Binding a helix and a strand of an ABM domain protein

The target is a bacterial protein containing an ABM domain.

Target sequence: MAVFAVFTGKGFTKQMYEALRVEVKWETRLAPGGLFHVCGFDAAGDLHVADVWESEEQMNAFVGTRLVPAFQKLGIPMPEVSVFPAHNVNVYPGASRFALK

The starting design is an 85-residue minibinder: SLEEAIKRAEKLKKKLEKFFKERGVDATVNMNVEEEEAPIVASIKIGNKSNFFMVGKDESDEDFIKRMAKELRKRVPSVRKPLAN

Folding the sequences together gives this model.
């Protein structure tokens, strides 16, 4: 069952996100089961991510094997992770411009 | 070795499941073991919150459980009392 995951990272800055992005390379070494990823930062500069995954098992594997070790390596604070069943998922045609290769 | 890491992860998972059950905490335990030198990472889901903990290479299961429980009491208010022991 597909899942919807929300990450909220107090103290998890834009600079930390970019370092993580370079370290983990999830945009070229694609995570099995990854369907959607959007990242933003609030007025305090803290990270907010929304992900959709084909399964919670695949999300846990990516987070546990690729993200968590990178957080420790880079000194990045562990975000809160909330996970929910994906009741409905839609992709509007305009989103195709964000597709990874 | 990867085989030894998998065996340790399986043993630790059972200890964690027992630990939470004995304290009346409804937690889902998953273990992540990588193919290479990556550490074992435990995923503890309580309600809709997933909590990830890296297991130390030389850290005993007992010490890991103590450390994990201490951190969970800080992060998850609903388990502060049941994990206090």
């Amino acid at each position: 069952m597909a899942v919807f995951a929300v990450f909220t990272g107090k103290g998890f800055t834009k600079q930390m996100y970019e370092a993580l992005r370079v370290e983990v390379k999830w945009e070229t070494r694609l995570a099995p089961g990854g369907l959607f990823h959007v990242c933003g930062f609030d007025a305090a500069g803290d990270l907010h991510v929304a992900d959709v995954w084909e399964s919670e098992e695949q999300m846990n594997a990516f987070v546990g094997t690729r993200l968590v070790p990178a957080f420790q390596k880079l000194g990045i604070p562990m975000p809160e992770v909330s996970v929910f069943p994906a009741h409905n998922v839609n992709v509007y045609p305009g989103a195709s411009r964000f597709a990874l290769k | 070795s990867l085989e030894e890491a998998i065996k340790r992860a399986e043993k630790l998972k059972k200890k964690l499941e027992k630990f939470f059950k004995e304290r009346g905490v409804d937690a889902t335990v998953n273990m992540n073991v990588e193919e290479e030198e990556a550490p074992i990472v435990a995923s503890i889901k309580i309600g809709n919150k997933s909590n990830f903990f890296m297991v130390g290479k030389d850290e005993s299961d007992e010490d890991f459980i103590k450390r994990m429980a201490k951190e969970l009491r800080k992060r998850v208010p609903s388990v502060r009392k049941p994990l206090a022991n």

The site combines a helical stretch of the target, from E56 to Q72, with a loop at M78 and P79 and a strand from E80 to F84. All complexes described here are modeled, and all binding outcomes are predictions drawn from them, not measurements.

The binder presents a three-stranded sheet. N32 and E34 on its first strand, and P39, V41 and K45 on its second, face the helical stretch. Its loop residue N48 and third-strand residue S50 form backbone hydrogen bonds with the target's strand, and the third strand also carries K49, F52 and M54. Every swap is in the binder, and each variant is compared with the baseline, the best design up to that point.

The predicted effect of K49->H/F52->L is much weaker binding. In the baseline, K49 forms a salt bridge with target E80, and F52 lies against target N60, V63, G64, V68 and M78. The variant cannot be placed reliably, so its contacts are unknown. Losing a charge, losing a broad ring or both could be responsible.

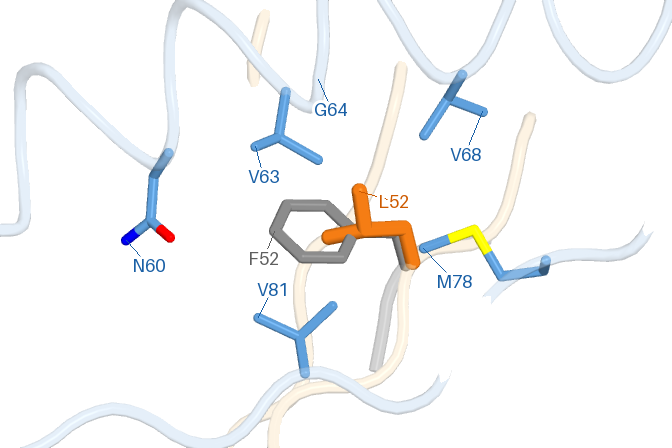
F52->L, with the variant laid onto the earlier design's pose, near target N60, V63, G64, V68 and M78; the old side chain is gray, the new one orange and the target's residues blue. Dashes in these pictures mark polar contacts in a single prediction; the discussion ignores those that don't recur across predictions.

Against the baseline, N32->Y/S50->K is expected to lose on binding. Y32 leaves target G64 for N60 and A61, hydrogen bonding to N60. K50 keeps the backbone bond to target V81, reaches M59, N60 and V83, and forms a salt bridge with E56. These additions do not explain the loss, though a long side chain may be awkward where the strands pair.

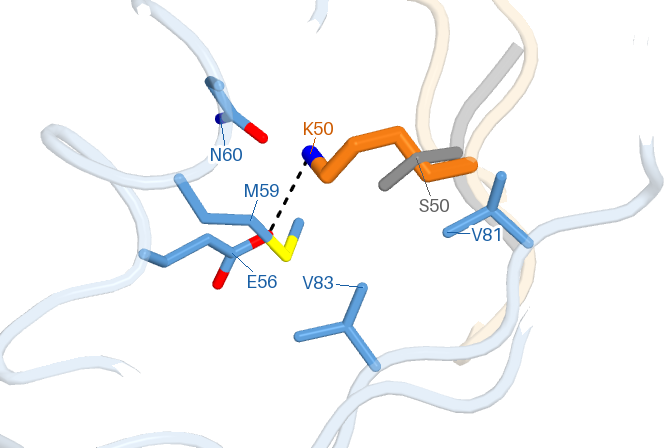
S50->K with target E56, M59, N60, V81 and V83.

Carrying S50->T/F52->Y, the binder is predicted to bind about like the baseline. T50 retains the backbone bond to target V81, while Y52 hydrogen bonds to N60 and touches V63, V68, M78 and V81. Neither binder residue 52 nor N32 now lies against target G64, so the gains and losses may cancel. The baseline stays.

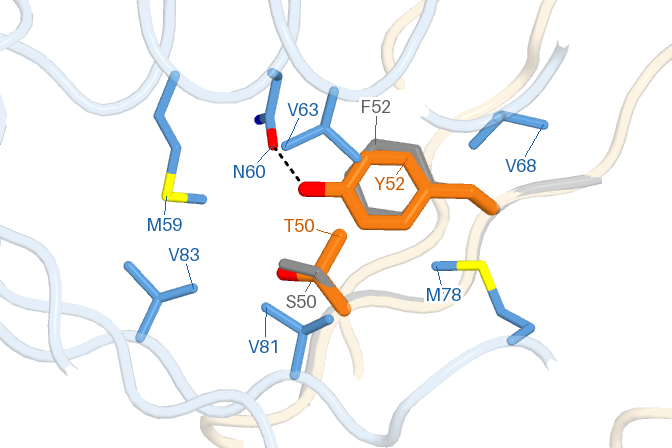
F52->Y and S50->T with target N60, V63, V68, M78 and V81.

The expected effect of S50->N/F52->H is weaker binding. N50 holds the backbone bond and adds a hydrogen bond to target N60. H52 still meets target V63, V68 and M78 but no longer covers N60 and G64. A smaller, more polar ring plausibly suits this largely nonpolar patch less well.

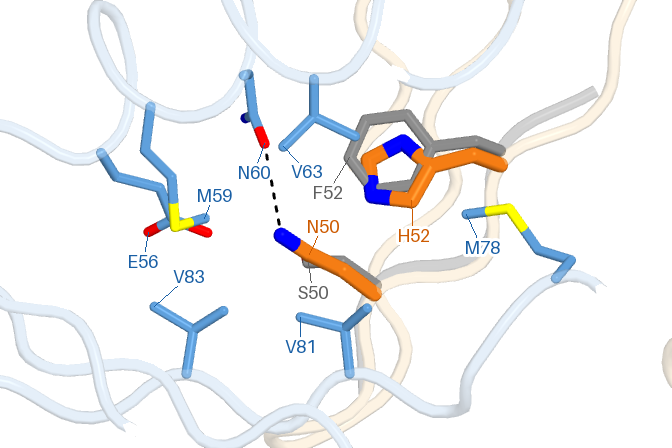
F52->H and S50->N with target N60, V63, M78, V81 and V83.

K49->R/M54->Q ties with the baseline on predicted binding and is not kept. Arginine preserves the positive charge and the salt bridge to target E80. Q54 touches only target Q72, where methionine also reaches V68 and P69, suggesting that those two contacts are dispensable here.

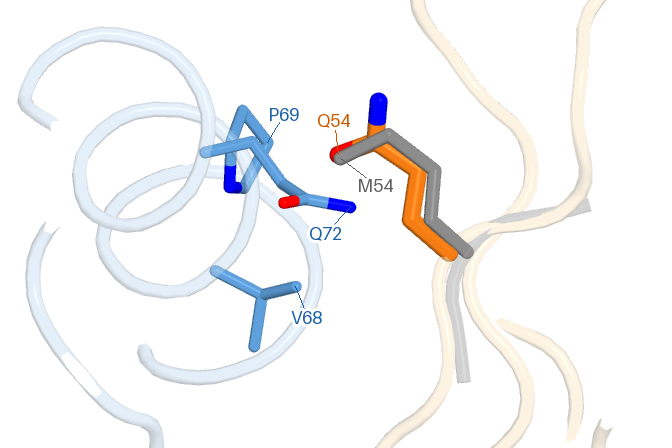
M54->Q with target V68, P69 and Q72.

With K45->E/N48->S, the binder is predicted to bind worse than the baseline. S48 keeps the backbone bond to target V83 and the contact with F84. E45, however, replaces a salt bridge to target E56 with two negative charges close together, making repulsion the likelier cause.

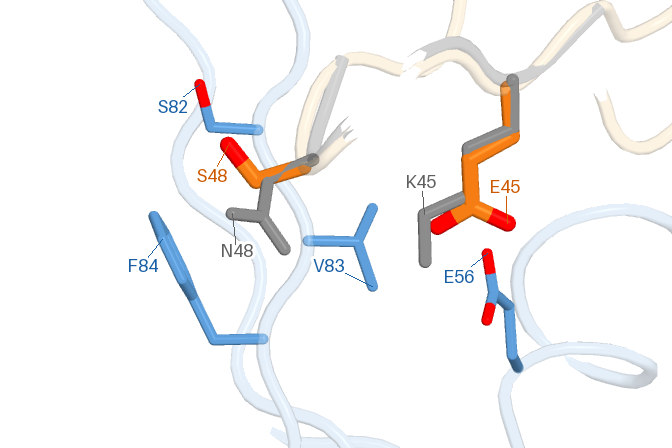
N48->S and K45->E with target E56, V83 and F84.

N32->G/N48->H is expected to weaken binding. H48 retains its target contacts and adds another hydrogen bond to the V83 backbone. G32 gives up target G64 and only grazes T65, which binder E34 also stops touching. Glycine offers no side chain to the helix and may loosen the binder's first strand.

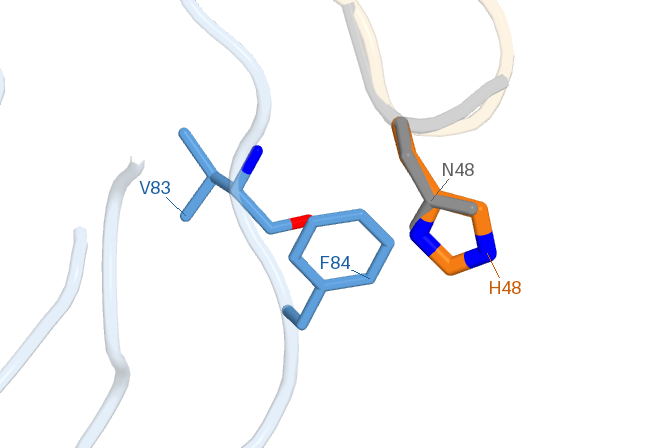
N48->H with target V83 and F84.

Against the baseline, K45->P/M54->F loses on computed binding. Proline forfeits the salt bridge to target E56 and lacks the backbone NH that a strand normally uses. F54 touches target V68 and Q72, while contact with P69 passes to binder V41. The proline is the more obvious suspect, though its effect is not isolated.

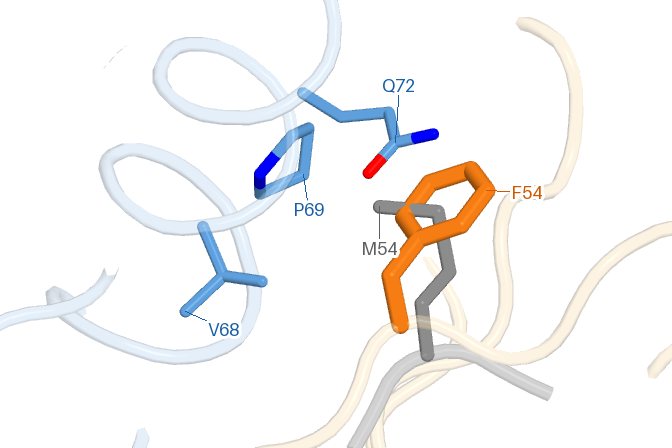
M54->F with target V68, P69 and Q72.

Carrying N32->Y/F52->W, the binder is predicted to bind better and becomes the baseline. Y32 spreads over target N60, A61, G64 and T65, where asparagine touches only G64. W52 meets the same target residues as phenylalanine, with a larger ring. Alanine and glycine leave this helix face exposed, which may suit broad aromatic side chains, but the credit belongs to the pair.

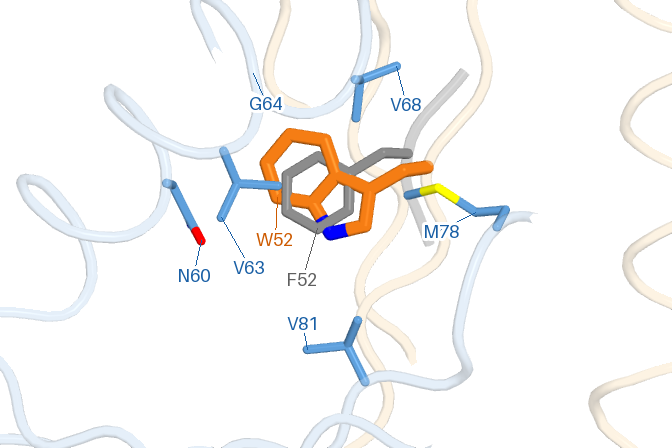
F52->W with target N60, V63, G64, V68 and M78.

The predicted effect of P39->E/N85->Q is stronger binding, and both swaps are carried forward. Binder residue 39 only brushes target P69 before and after, and binder residue 85, in a loop, has no lasting target contact. Binder E34 now rests against P69, but the contacts explain little of the gain.

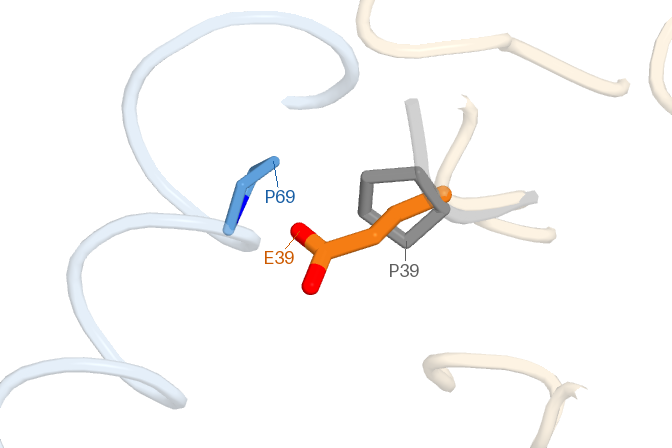
P39->E with target P69.

S50->R/W52->F is expected to lose to the baseline on binding. R50 gains a salt bridge to target E56 and a hydrogen bond to N60. F52 touches the same residues as tryptophan, while binder V41 loses target P69. As with lysine at position 50, a new salt bridge brings no net benefit, and the smaller ring may also cost something.

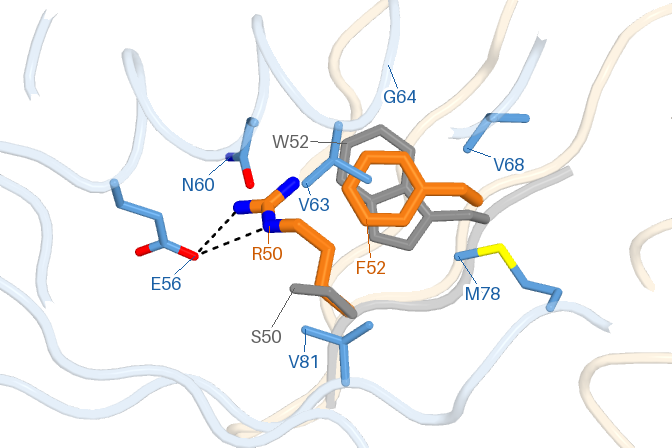
W52->F and S50->R with target E56, N60, V63, G64, V68 and M78.

With M54->Y/A84->S, the binder is expected to bind better, giving a new baseline. Y54 keeps target Q72 but gives up V68, and the binder's loop residue 84 stays without a steady contact. R75, on the binder's second helix, gains a hydrogen bond to the backbone of target M78, so the benefit may be indirect.

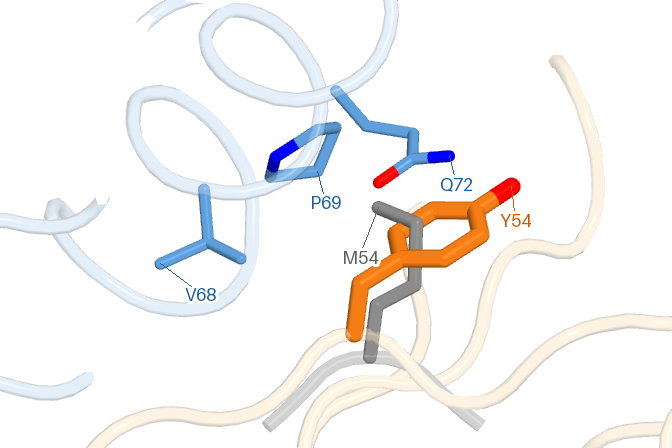
M54->Y with target V68, P69 and Q72.

The predicted effect of K45->N/Y54->N is weaker binding. N45 trades the salt bridge to target E56 for a hydrogen bond, while N54 still touches Q72. Binder E39 gains target P69 and binder K49 bonds to target S82, without making up the difference. The result again fits a preference for positive charge opposite E56.

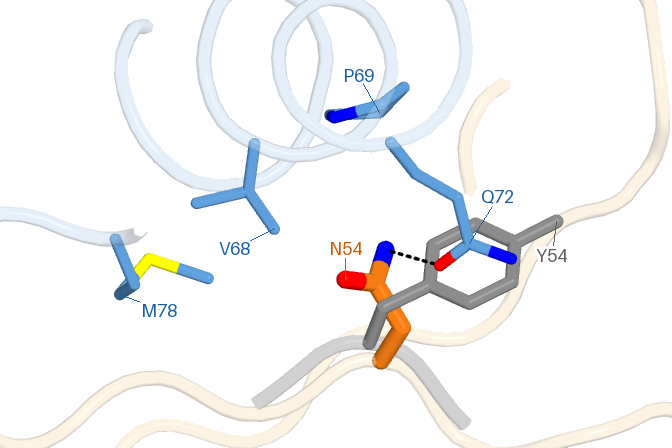
Y54->N with target V68, P69, Q72 and M78.

Against the baseline, Y32->N/W52->Y loses heavily on computed binding. N32 touches target G64 and T65 but uncovers N60 and A61. Y52 hydrogen bonds to N60 but leaves G64, and binder V41 loses target P69. Reduced coverage of the helix is a plausible cause.

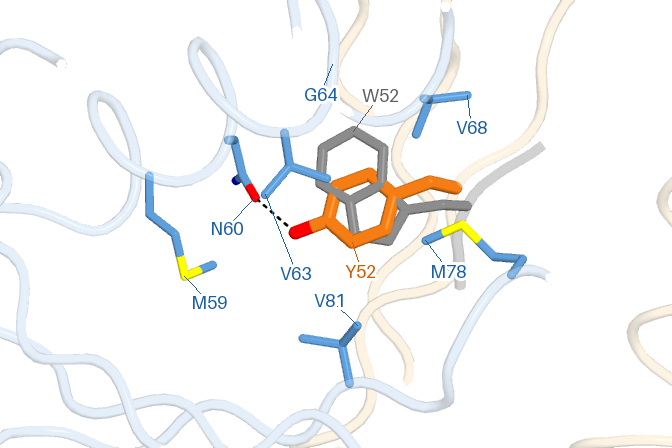
W52->Y with target N60, V63, G64, V68, M78 and V81.

Carrying Y32->N/E39->L, the binder is predicted to bind far worse. L39, like glutamate, hardly reaches target P69. N32 again abandons N60 and A61, and binder R75 loses its bond to target M78. A large loss with W52 intact points toward Y32 mattering in its own right, although position 39 could contribute.

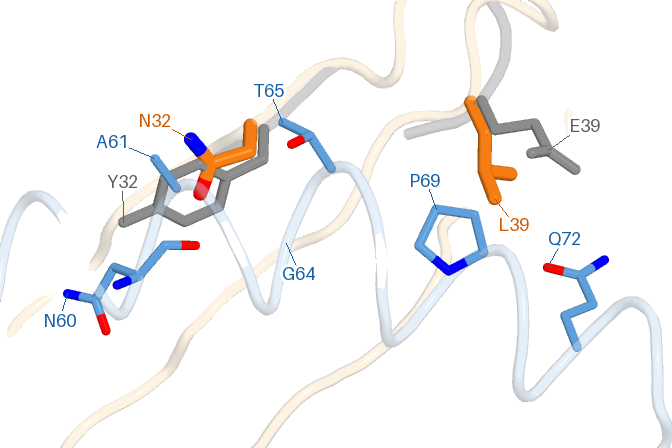
Y32->N and E39->L with target N60, A61, G64, T65 and P69.

The expected effect of Y32->H/K49->Y is much weaker binding. No dependable binding geometry emerges, so the new contacts cannot be read. The swaps remove both the tyrosine over target N60, A61 and G64 and the charge that pairs with E80, and either loss could matter.

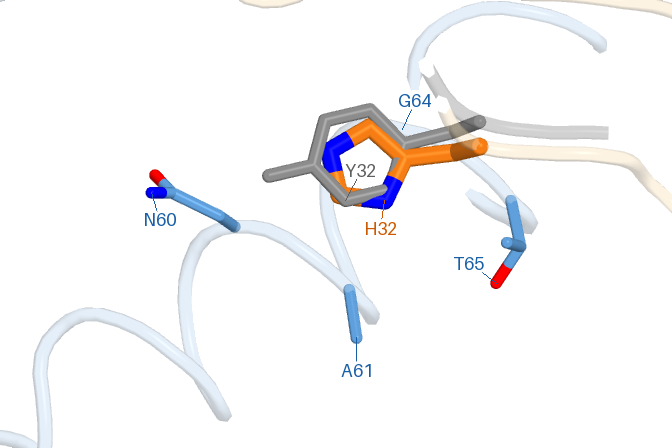
Y32->H with target N60, A61, G64 and T65.

S50->L/Y54->M loses to the baseline by a wide margin on predicted binding. L50 keeps the backbone bond to target V81 and adds contact with V83, while M54 touches P69 and Q72. Binder R75 loses its bond to target M78. That loss or the bulk at position 50 may contribute, but the contacts do not settle why the drop is so large.

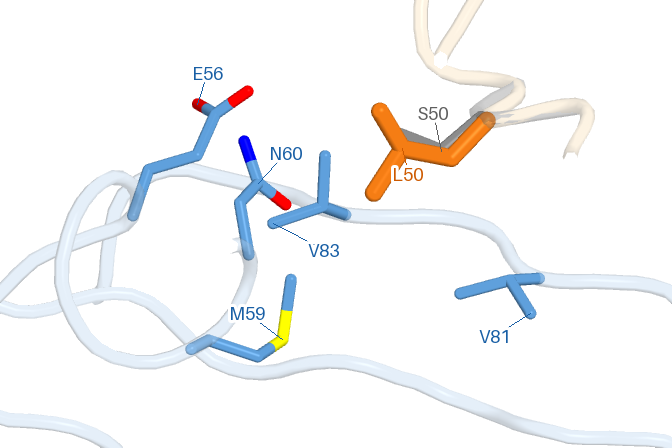
S50->L with target E56, M59, N60, V81 and V83.

The best design carries N32->Y/P39->E/F52->W/M54->Y/A84->S/N85->Q. It has a confidently modeled interface and is predicted to bind far better than the starting design.

Final sequence: SLEEAIKRAEKLKKKLEKFFKERGVDATVNMYVEEEEAEIVASIKIGNKSNWFYVGKDESDEDFIKRMAKELRKRVPSVRKPLSQ

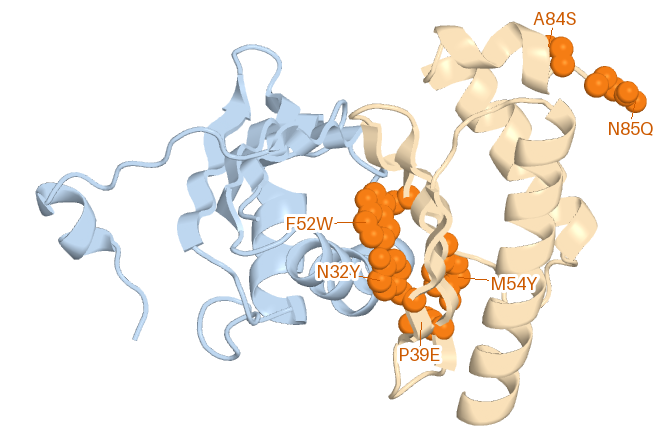
The whole final complex, with the target pale blue, the binder pale orange and the side chains that differ from the start as orange spheres.

The predictions favor broad aromatic cover for the target's helix: binder Y32 over N60, A61 and G64, and binder W52 over the patch from N60 to V68, together with M78 and V81. Beside them, binder V41 supplies nonpolar contact with target G64, V68 and P69. Tyrosine at binder position 54 meets target Q72 and accompanies the bond from binder R75 to the M78 backbone, though that position's preference is less clear.

Along the target's strand, they favor backbone pairing from binder positions 48 and 50 to V83 and V81, with a small serine or threonine at 50. They also favor positive charges on the binder, lysine at 45 facing target E56 and lysine or arginine at 49 facing target E80. The changes to avoid are removing or reversing those charges, enlarging position 50 beyond threonine, and shrinking the rings at 32 and 52. Since the swaps all come in pairs, each of these preferences remains an inference.